# Side-chain replacements in a minibinder against a DUF1330 protein

The target is a DUF1330 domain-containing protein from an unclassified Mesorhizobium, and the sequence used may represent a single domain. The starting site is a helix and its neighboring loops, where small residues lie among long, charged side chains.

Target sequence: MPTRLGHRGFWKRSAFSALVSCDHGKFATGALVAHPRRRVHGVGLQSSGEHFSVKGYWLIVGTEISDQEAQAEYGRLWKPIGEKYQARTNTTKQPPLLIEARDAGRMILVEFPSLEIAKACYADPAYEEAKGFALKASNRVLVMFEGDLG

Starting minibinder, 63 residues: MSRRERREKVRRLLEYAQFFYEQYQKYERKAGGSDYDESNAVYYFDQYRSYYKWAMKELRALQ

Computed backbone of the complex, before any changes:
């Protein structure tokens, strides 16, 4: 599947043209090899989840951003940290539905290769610096857990 | 906030938007090889769009 961010607008746009919003969430890997037949003895079964290994997660539920520049600085500092720990920040294809949200306005799920890596990322002094900006930008609950969320 | 301060805020928000757009482009060029790169492309595009939206809100307040 070609990447579809809702429109044609993500390709080859100038920085300002690219600033006109275009819905996204149509990224799909086309790398899944379709096997024409699936066989019962498993070794012939091609499944994208063949490595359903346990992963580590941060679940973040937070209030709306009240300090946009602090949030931006958090994002800038996060970039190399997320790369170091192989973090995958899942944006759902649809905005999350906050049903009994109280003061929350955002949900973010971060996936790491393992719970130990998720813990190591949080404990890194580089993240401690970044965290200061995140906590300035909004209030949040951060929960770590282990699971296989696909 | 003064008009000068607001104009400077617009500039800074657009600089952040540009930074996130550049990160999006990095991962977009790699996309198709892994879910990791595709997820990060989506994430950075969302960040870029948020800062652009905030910058335009501030810009409209100057007019």
């Amino acid at each position: 599947m070609p990447t579809r961010l809702g429109h044609r607008g993500f390709w080859k746009r100038s920085a300002f043209s690219a600033l006109v919003s275009c819905d996204h969430g149509k990224f799909a890997t086309g790398a899944l090899v379709a096997h024409p037949r699936r066989r019962v003895h498993g070794v012939g079964l091609q499944s994208s989840g063949e490595h359903f290994s346990v992963k580590g997660y941060w679940l973040i539920v937070g209030t709306e951003i009240s300090d946009q520049e602090a949030q931006a600085e958090y994002g800038r500092l996060w970039k190399p940290i997320g790369e170091k720990y192989q973090a995958r920040t899942n944006t759902t294809k649809q905005p999350p539905l906050l049903i009994e949200a109280r003061d929350a306005g955002r949900m973010i799920l971060v996936e790491f290769p393992s719970l130990e890596i998720a813990k190591a990322c949080y404990a890194d002094p580089a993240y401690e610096e970044a965290k200061g900006f995140a906590l300035k930008a909004s209030n949040r609950v951060l929960v770590m857990f282990e699971g296989d969320l696909g | 906030m003064s008009r000068r301060e607001r104009r400077e805020k617009v500039r800074r928000l657009l600089e952040y938007a540009q930074f996130f757009y550049e990160q999006y482009q990095k991962y977009e060029r790699k996309a198709g090889g892994s879910d990791y790169d595709e997820s990060n492309a989506v994430y950075y595009f969302d960040q870029y769009r948020s800062y652009y939206k905030w910058a335009m809100k501030e810009l409209r307040a100057l007019q």

Every structure and binding outcome described here is computed rather than measured. The binder meets the target with two helices. Each variant is made from, and compared with, the current lead, meaning the best design so far. Replacements always refer to binder residues.

## 1. Ser39→Asp

Ser39, in the second helix, lies against target Arg88 and hydrogen-bonds to it. Given aspartate here, the binder is predicted to bind worse, so serine stays. The variant cannot be placed reliably on the target, leaving unexplained why an acid beside an arginine does not help.

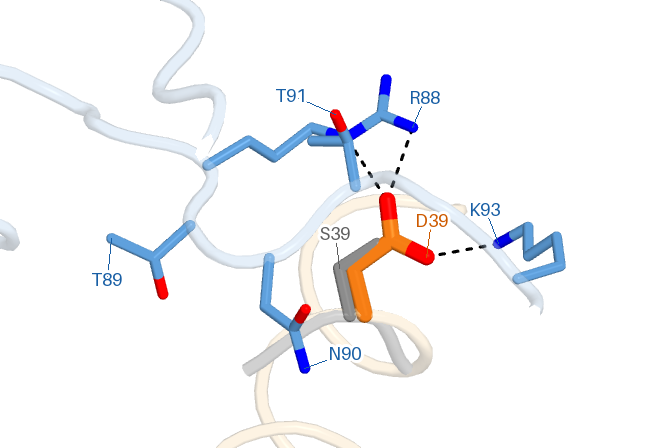
Ser39→Asp near target Arg88, Thr89 and Lys93, with the old side chain gray, the new one orange and target residues blue. Dashes in these pictures mark polar contacts in a single prediction; the text follows the consensus of the predictions, so the two can differ.

## 2. Phe20→Ile

Phe20, in the first helix, rests on target Gly75. Modeling suggests that isoleucine greatly loosens binding, and it is discarded. No dependable binding geometry emerges. Glycine leaves the helix backbone exposed, and a flat ring may cover it better than a shorter, branched side chain.

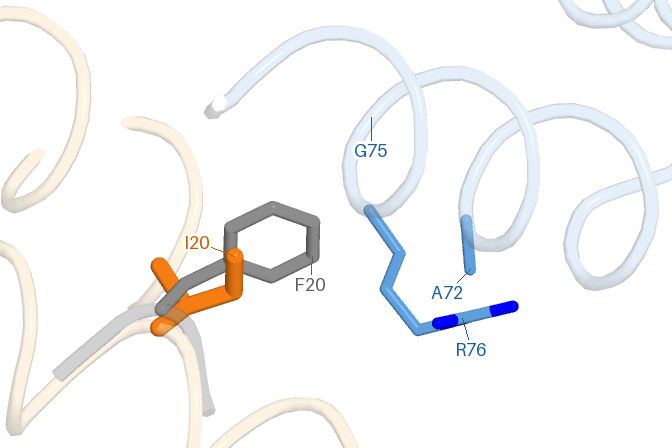
Phe20→Ile, overlaid on the earlier pose, beside target Ala72, Gly75 and Arg76.

## 3. Phe20→Tyr, Tyr43→Phe and Trp54→Glu

Phe20 covers target Gly75, while in the second helix Tyr43 meets target Thr89 and Trp54 meets target Ile65 and Gln68. Predicted binding deteriorates sharply, and the lead stands. The variant's position is uncertain. Trading a broad nonpolar ring for a charge at position 54 could be costly, but the three effects cannot be separated.

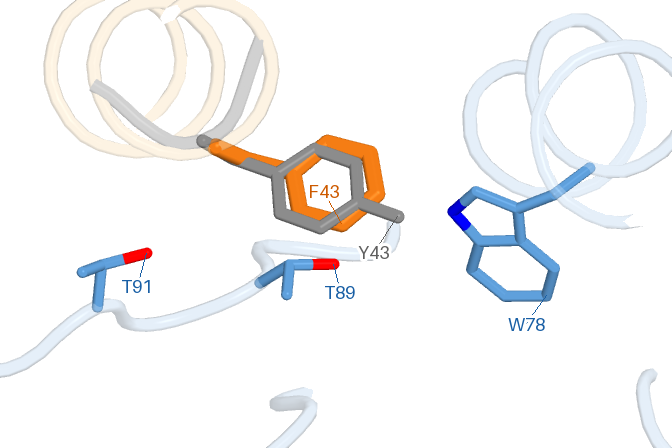
Tyr43→Phe, overlaid on the earlier pose, near target Trp78, Thr89 and Thr91.

## 4. Tyr43→Thr

Here Tyr43, which lies against target Thr89, is replaced alone. Computed affinity falls steeply, so tyrosine is retained. No trustworthy complex is obtained, but threonine keeps a hydroxyl, which suggests that the ring's reach and surface are what it lacks.

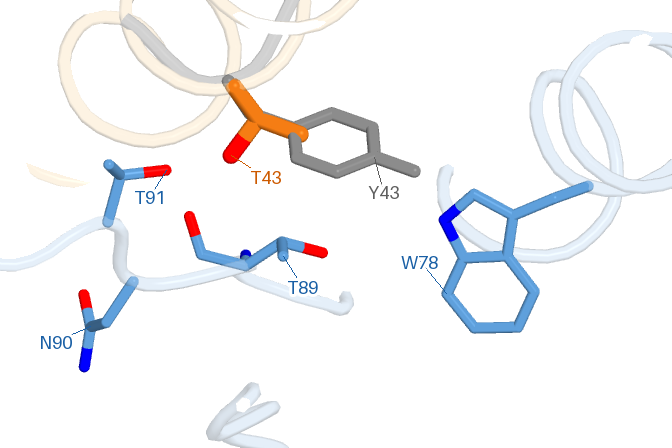
Tyr43→Thr, overlaid on the earlier pose, near target Trp78, Thr89 and Asn90.

## 5. Asn40→Val

Asn40, in the second helix, only grazes target Ala87, Arg88 and Thr89. With valine, predicted engagement is reduced, and the lead is unchanged. New contacts cannot be assigned. An amide may suit this loop's polar backbone better than valine, whose side chain cannot form hydrogen bonds.

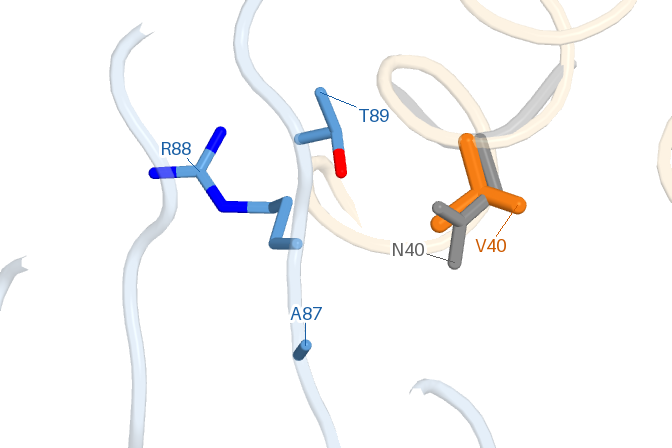
Asn40→Val, overlaid on the earlier pose, beside target Ala87, Arg88 and Thr89.

## 6. Tyr36→Trp

Tyr36, early in the second helix, lies across target Gln86, Ala87 and Arg88. The modeled interaction loses strength, and tryptophan is not adopted. The larger ring may fit the loop poorly, although no reliable structure is available to show this.

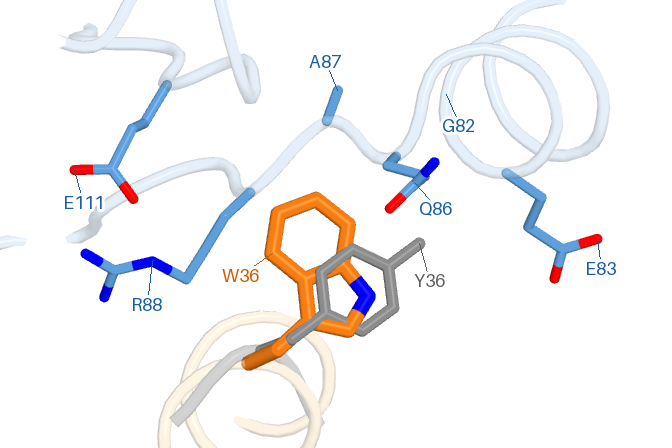
Tyr36→Trp, overlaid on the earlier pose, near target Gln86, Ala87 and Arg88.

## 7. Glu15→Asp

Glu15, in the first helix, has no persistent target contact. Given the shorter acid, the binder is expected to bind better, and this variant becomes the current lead.

Asp15 also lacks a stable partner, but the binder shifts. Its Leu14 reaches target Trp11, and its Gln18 reaches target Phe10. Binder Ser39 exchanges its hydrogen bond to target Arg88 for one to the backbone of target Thr89. The benefit therefore seems indirect.

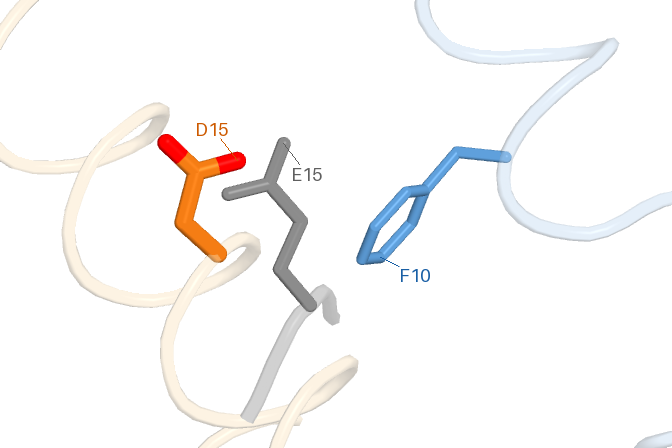
Glu15→Asp, shown with target Phe10.

## 8. Gln23→Asp, Gln25→Tyr, Asp35→Tyr and Tyr48→Met

In the first helix, Gln23 touches and hydrogen-bonds to target Lys79, while Gln25 has no regular partner. In the second, Asp35 brushes target Leu32 and Arg88, and Tyr48 rests on target Leu19. Modeling indicates much looser binding, and all four replacements are dropped. The variant has no settled placement. Aspartate may be too short to preserve the Lys79 contact, though any of the four could contribute.

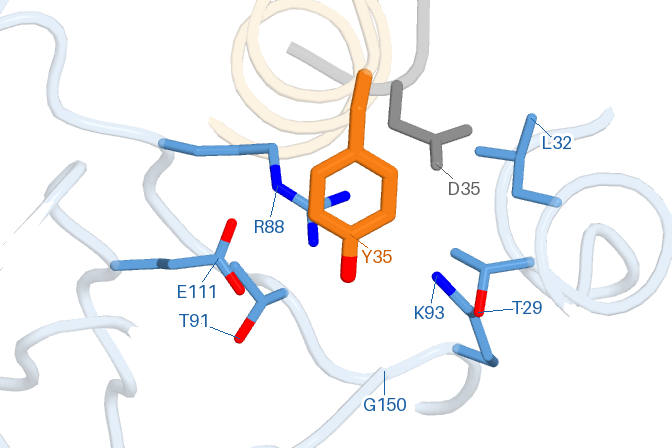
Asp35→Tyr, overlaid on the earlier pose, near target Leu32, Arg88 and Lys93.

## 9. Phe19→Val, Tyr27→Phe and Tyr48→Ile

In the first helix, Phe19 lies against target Arg76, and Tyr27 contacts target Lys79 and hydrogen-bonds to target Glu83. Tyr48 meets target Leu19. Predicted binding deteriorates greatly, so the lead stands. No credible complex results. Losing two rings and a bonding hydroxyl plausibly strips away useful contacts.

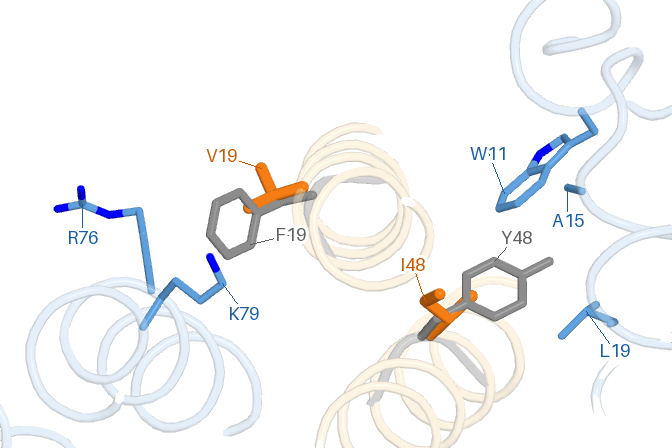
Tyr48→Ile and Phe19→Val, overlaid on the earlier pose, near target Leu19, Arg76 and Lys79.

## 10. Gln18→Trp, Tyr36→Ile and Trp54→Thr

Gln18 touches target Phe10, Tyr36 spans target Gln86 to Arg88, and Trp54 covers target Ile65 and Gln68. Computed affinity holds about steady, and the lead is kept.

In a shifted pose, Trp18 meets target Ala15 and Phe16, Ile36 retains only target Arg88, and Thr54 skims target Gln68. Binder Phe19 and Tyr48 gain target Lys79 and Phe16, respectively, while binder Leu14 leaves target Trp11. These gains and losses may cancel.

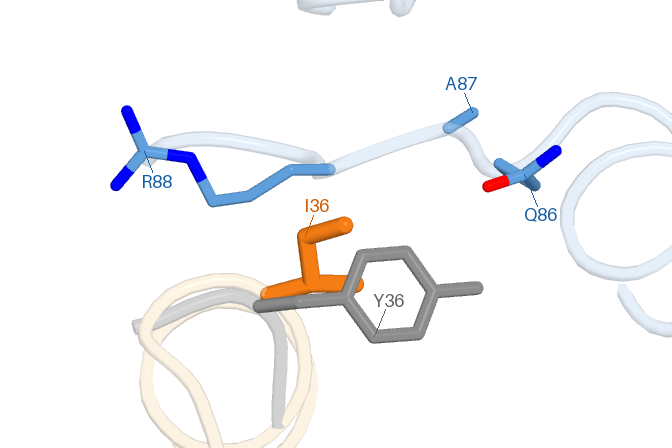
Tyr36→Ile beside target Gln86, Ala87 and Arg88, with the old binder overlaid on the new pose.

## 11. Lys26→Glu, Glu28→Asn and Val42→Asp

In the first helix, Lys26 forms a salt bridge with target Glu83 but sits near the like charge of target Lys79, and Glu28 has no lasting contact. Val42, in the second, grazes target Asn90. Predicted engagement improves, and all three replacements enter the lead.

Glu26 now pairs with target Lys79, although it lies near target Glu83. Asn28 and Asp42 have no stable partners, and binder Gln18 loses target Phe10 as the pose shifts. Lys79 may be the better charge partner, but the reversal is not tested alone.

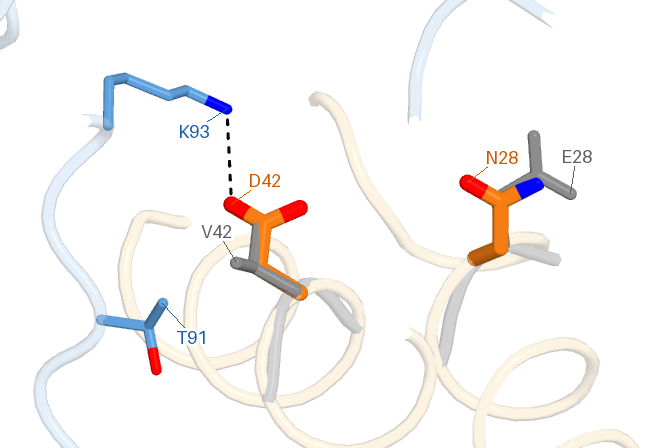
Val42→Asp and Glu28→Asn with target Thr91 and Lys93, the old binder overlaid on the new pose.

## 12. Arg11→Lys, Ser39→Asp, Gln47→Met and Glu58→Asp

In the current lead, Ser39 lies against target Arg88 and hydrogen-bonds to both it and the Thr89 backbone. Arg11 in the first helix, and Gln47 and Glu58 in the second, make no sustained contact. The modeled interaction gains strength, and all four replacements are carried forward.

Asp39 forms salt bridges with target Arg88 and Lys93, while the other three remain unengaged. The pose shifts, and binder Lys9 hydrogen-bonds to target Gln68. Since Asp39 alone is unfavorable in the starting design, either its value depends on its surroundings or the accompanying replacements outweigh its cost.

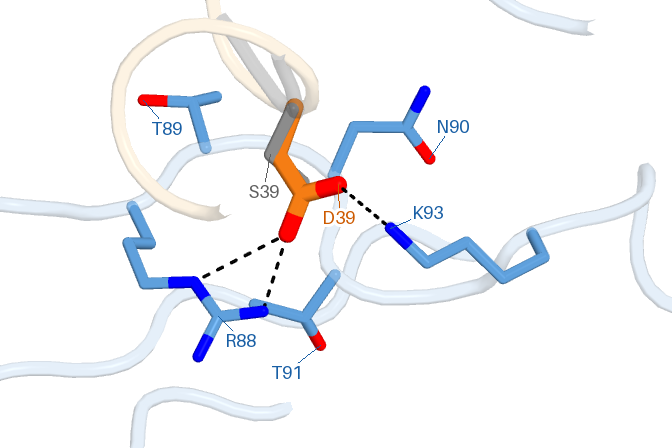
Ser39→Asp near target Arg88, Thr89 and Lys93, with the old binder overlaid on the new pose.

## 13. Phe19→Trp and Lys30→His

Phe19 now touches target Phe10 and Arg76, whereas Lys30, late in the first helix, has no regular partner. Given both replacements, the binder is predicted to bind better and becomes the current lead.

Trp19 spreads across target Phe10, Trp11, Gly75, Arg76 and Lys79, while His30 stays unengaged. With a shift in pose, binder Tyr16 moves its hydrogen bond from target Glu73 to Glu69, and binder Asp46 bonds to target Asn90. The broader ring plausibly fills this region better, though its effect is not isolated.

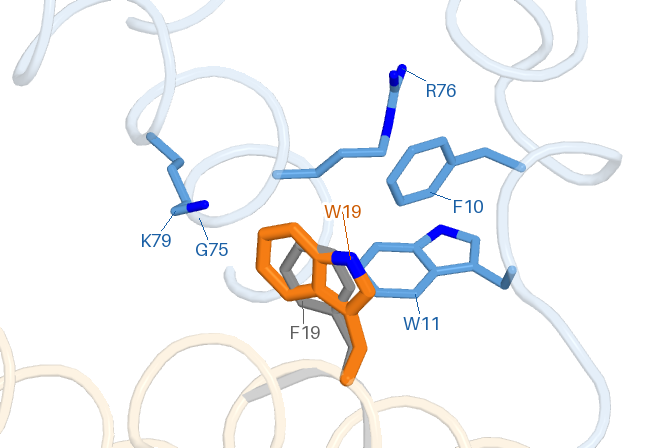
Phe19→Trp among target Phe10, Trp11, Gly75, Arg76 and Lys79, with the old binder overlaid on the new pose.

## 14. Ala41→Lys and Met47→Gln

In the second helix, Ala41 makes no lasting contact, while Met47 now rests on target Gln71. The modeled complex suggests looser binding, and neither replacement is kept. The binder sits differently, with neither new residue engaged. Lost methionine packing may matter, as may the added charge.

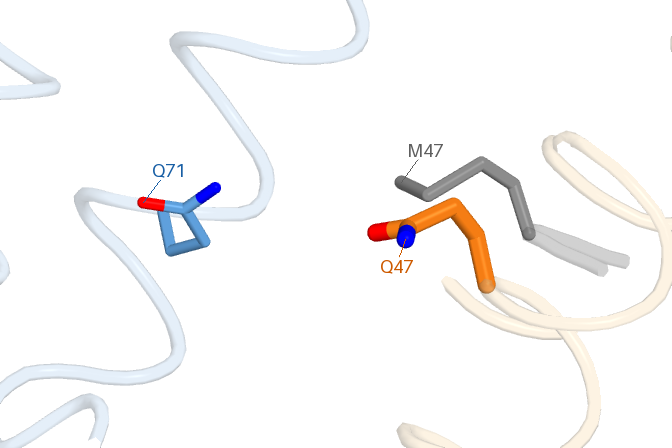
Met47→Gln, shown with target Gln71.

## 15. Phe20→Asn and Asn28→Gln

Phe20 covers target Ala72 and Gly75, and Asn28 now hydrogen-bonds to target Arg37. Predicted binding deteriorates, so the lead stands. The binder adopts another pose, in which neither new residue holds a contact. This fits the preference for a ring at position 20 inferred from isoleucine, although Gln28 may share responsibility.

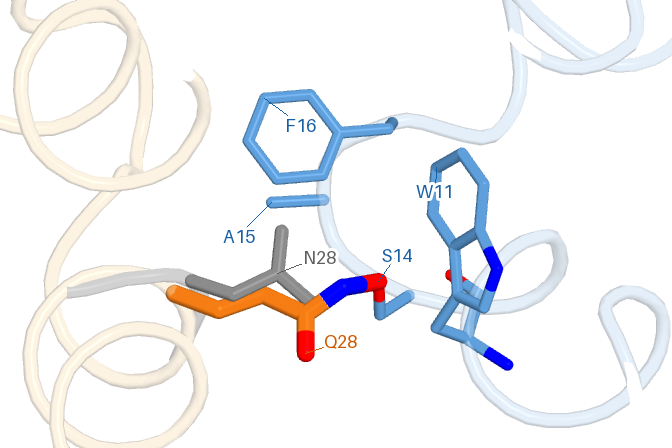
Asn28→Gln with target Trp11, Ser14, Ala15 and Phe16, the old binder overlaid on the new pose.

## 16. Tyr21→Leu, Asn28→His, Phe45→Leu and Met56→Trp

Tyr21 and Phe45, one from each helix, meet target Val33. Asn28 bonds to target Arg37, and Met56, late in the second helix, lacks a partner. Computed affinity falls, and the variant is set aside.

None of the new residues keeps hold of the target. As the pose shifts, binder Tyr27 loses target Lys79, and binder Tyr43 and Asp46 lose target Asn90. The leucines may be too short to reach Val33, but no single cause is established.

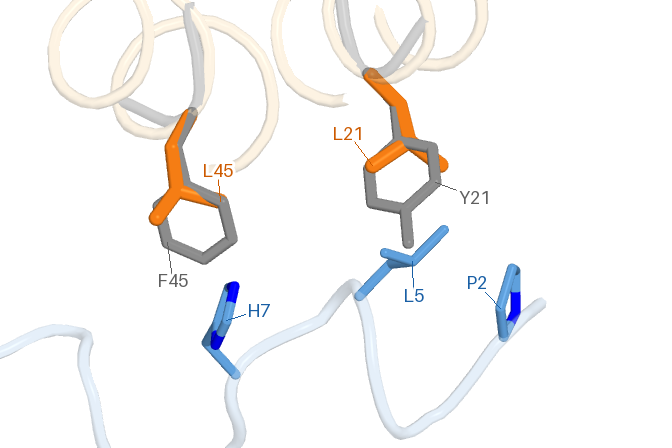
Phe45→Leu and Tyr21→Leu with target Pro2, Leu5 and His7, the old binder overlaid on the new pose.

## The final design and what the predictions favor

The best design overall is variant 13, predicted to bind far better than the start. It carries Arg11→Lys, Glu15→Asp, Phe19→Trp, Lys26→Glu, Glu28→Asn, Lys30→His, Ser39→Asp, Val42→Asp, Gln47→Met and Glu58→Asp.

Final sequence: MSRRERREKVKRLLDYAQWFYEQYQEYNRHAGGSDYDEDNADYYFDMYRSYYKWAMKDLRALQ

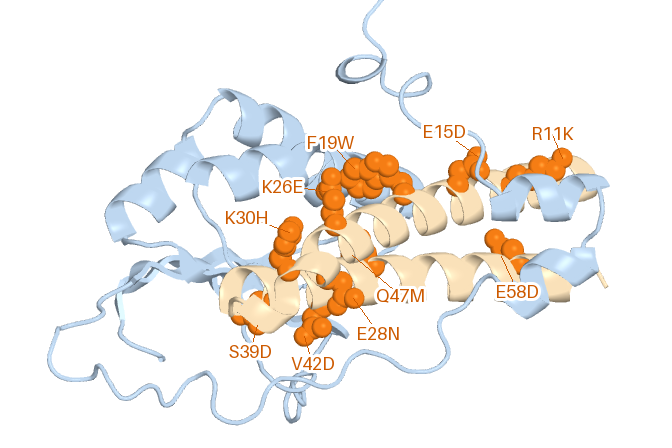
The whole final complex, with the target pale blue, the binder pale orange and side chains that differ from the start as orange spheres.

Several binder residues that arrive without partners have them in the final model. Lys11 meets target Ser17, Val20 and Ser21, Asp15 hydrogen-bonds to target Ser14 and Ser17, and Asp42 pairs with target Arg39. Binder Asp39 now bridges target Arg39 and Arg88.

The predictions favor an aromatic binder face: tryptophan at 19 between target Trp11 and Arg76, phenylalanine at 20 over target Ala72 and Gly75, and tyrosines at 36 and 43 along the target loop from Gln86 to Asn90. They also favor aspartate at 15 and asparagine at 40, which bonds to that loop's backbone. Grouped replacements give weaker support to binder Gln23, Glu26 and Tyr27 around target Lys79, Met47 against target Gln71, rings at 21 and 45 over target Val33, and acids at 39 and 42, although Asp39 is unfavorable on its own.

The predictions disfavor smaller, nonaromatic side chains at 20 and 43, tryptophan at 36 and valine at 40. Trimming several interface rings together is tolerated only in a variant that also gains packing elsewhere.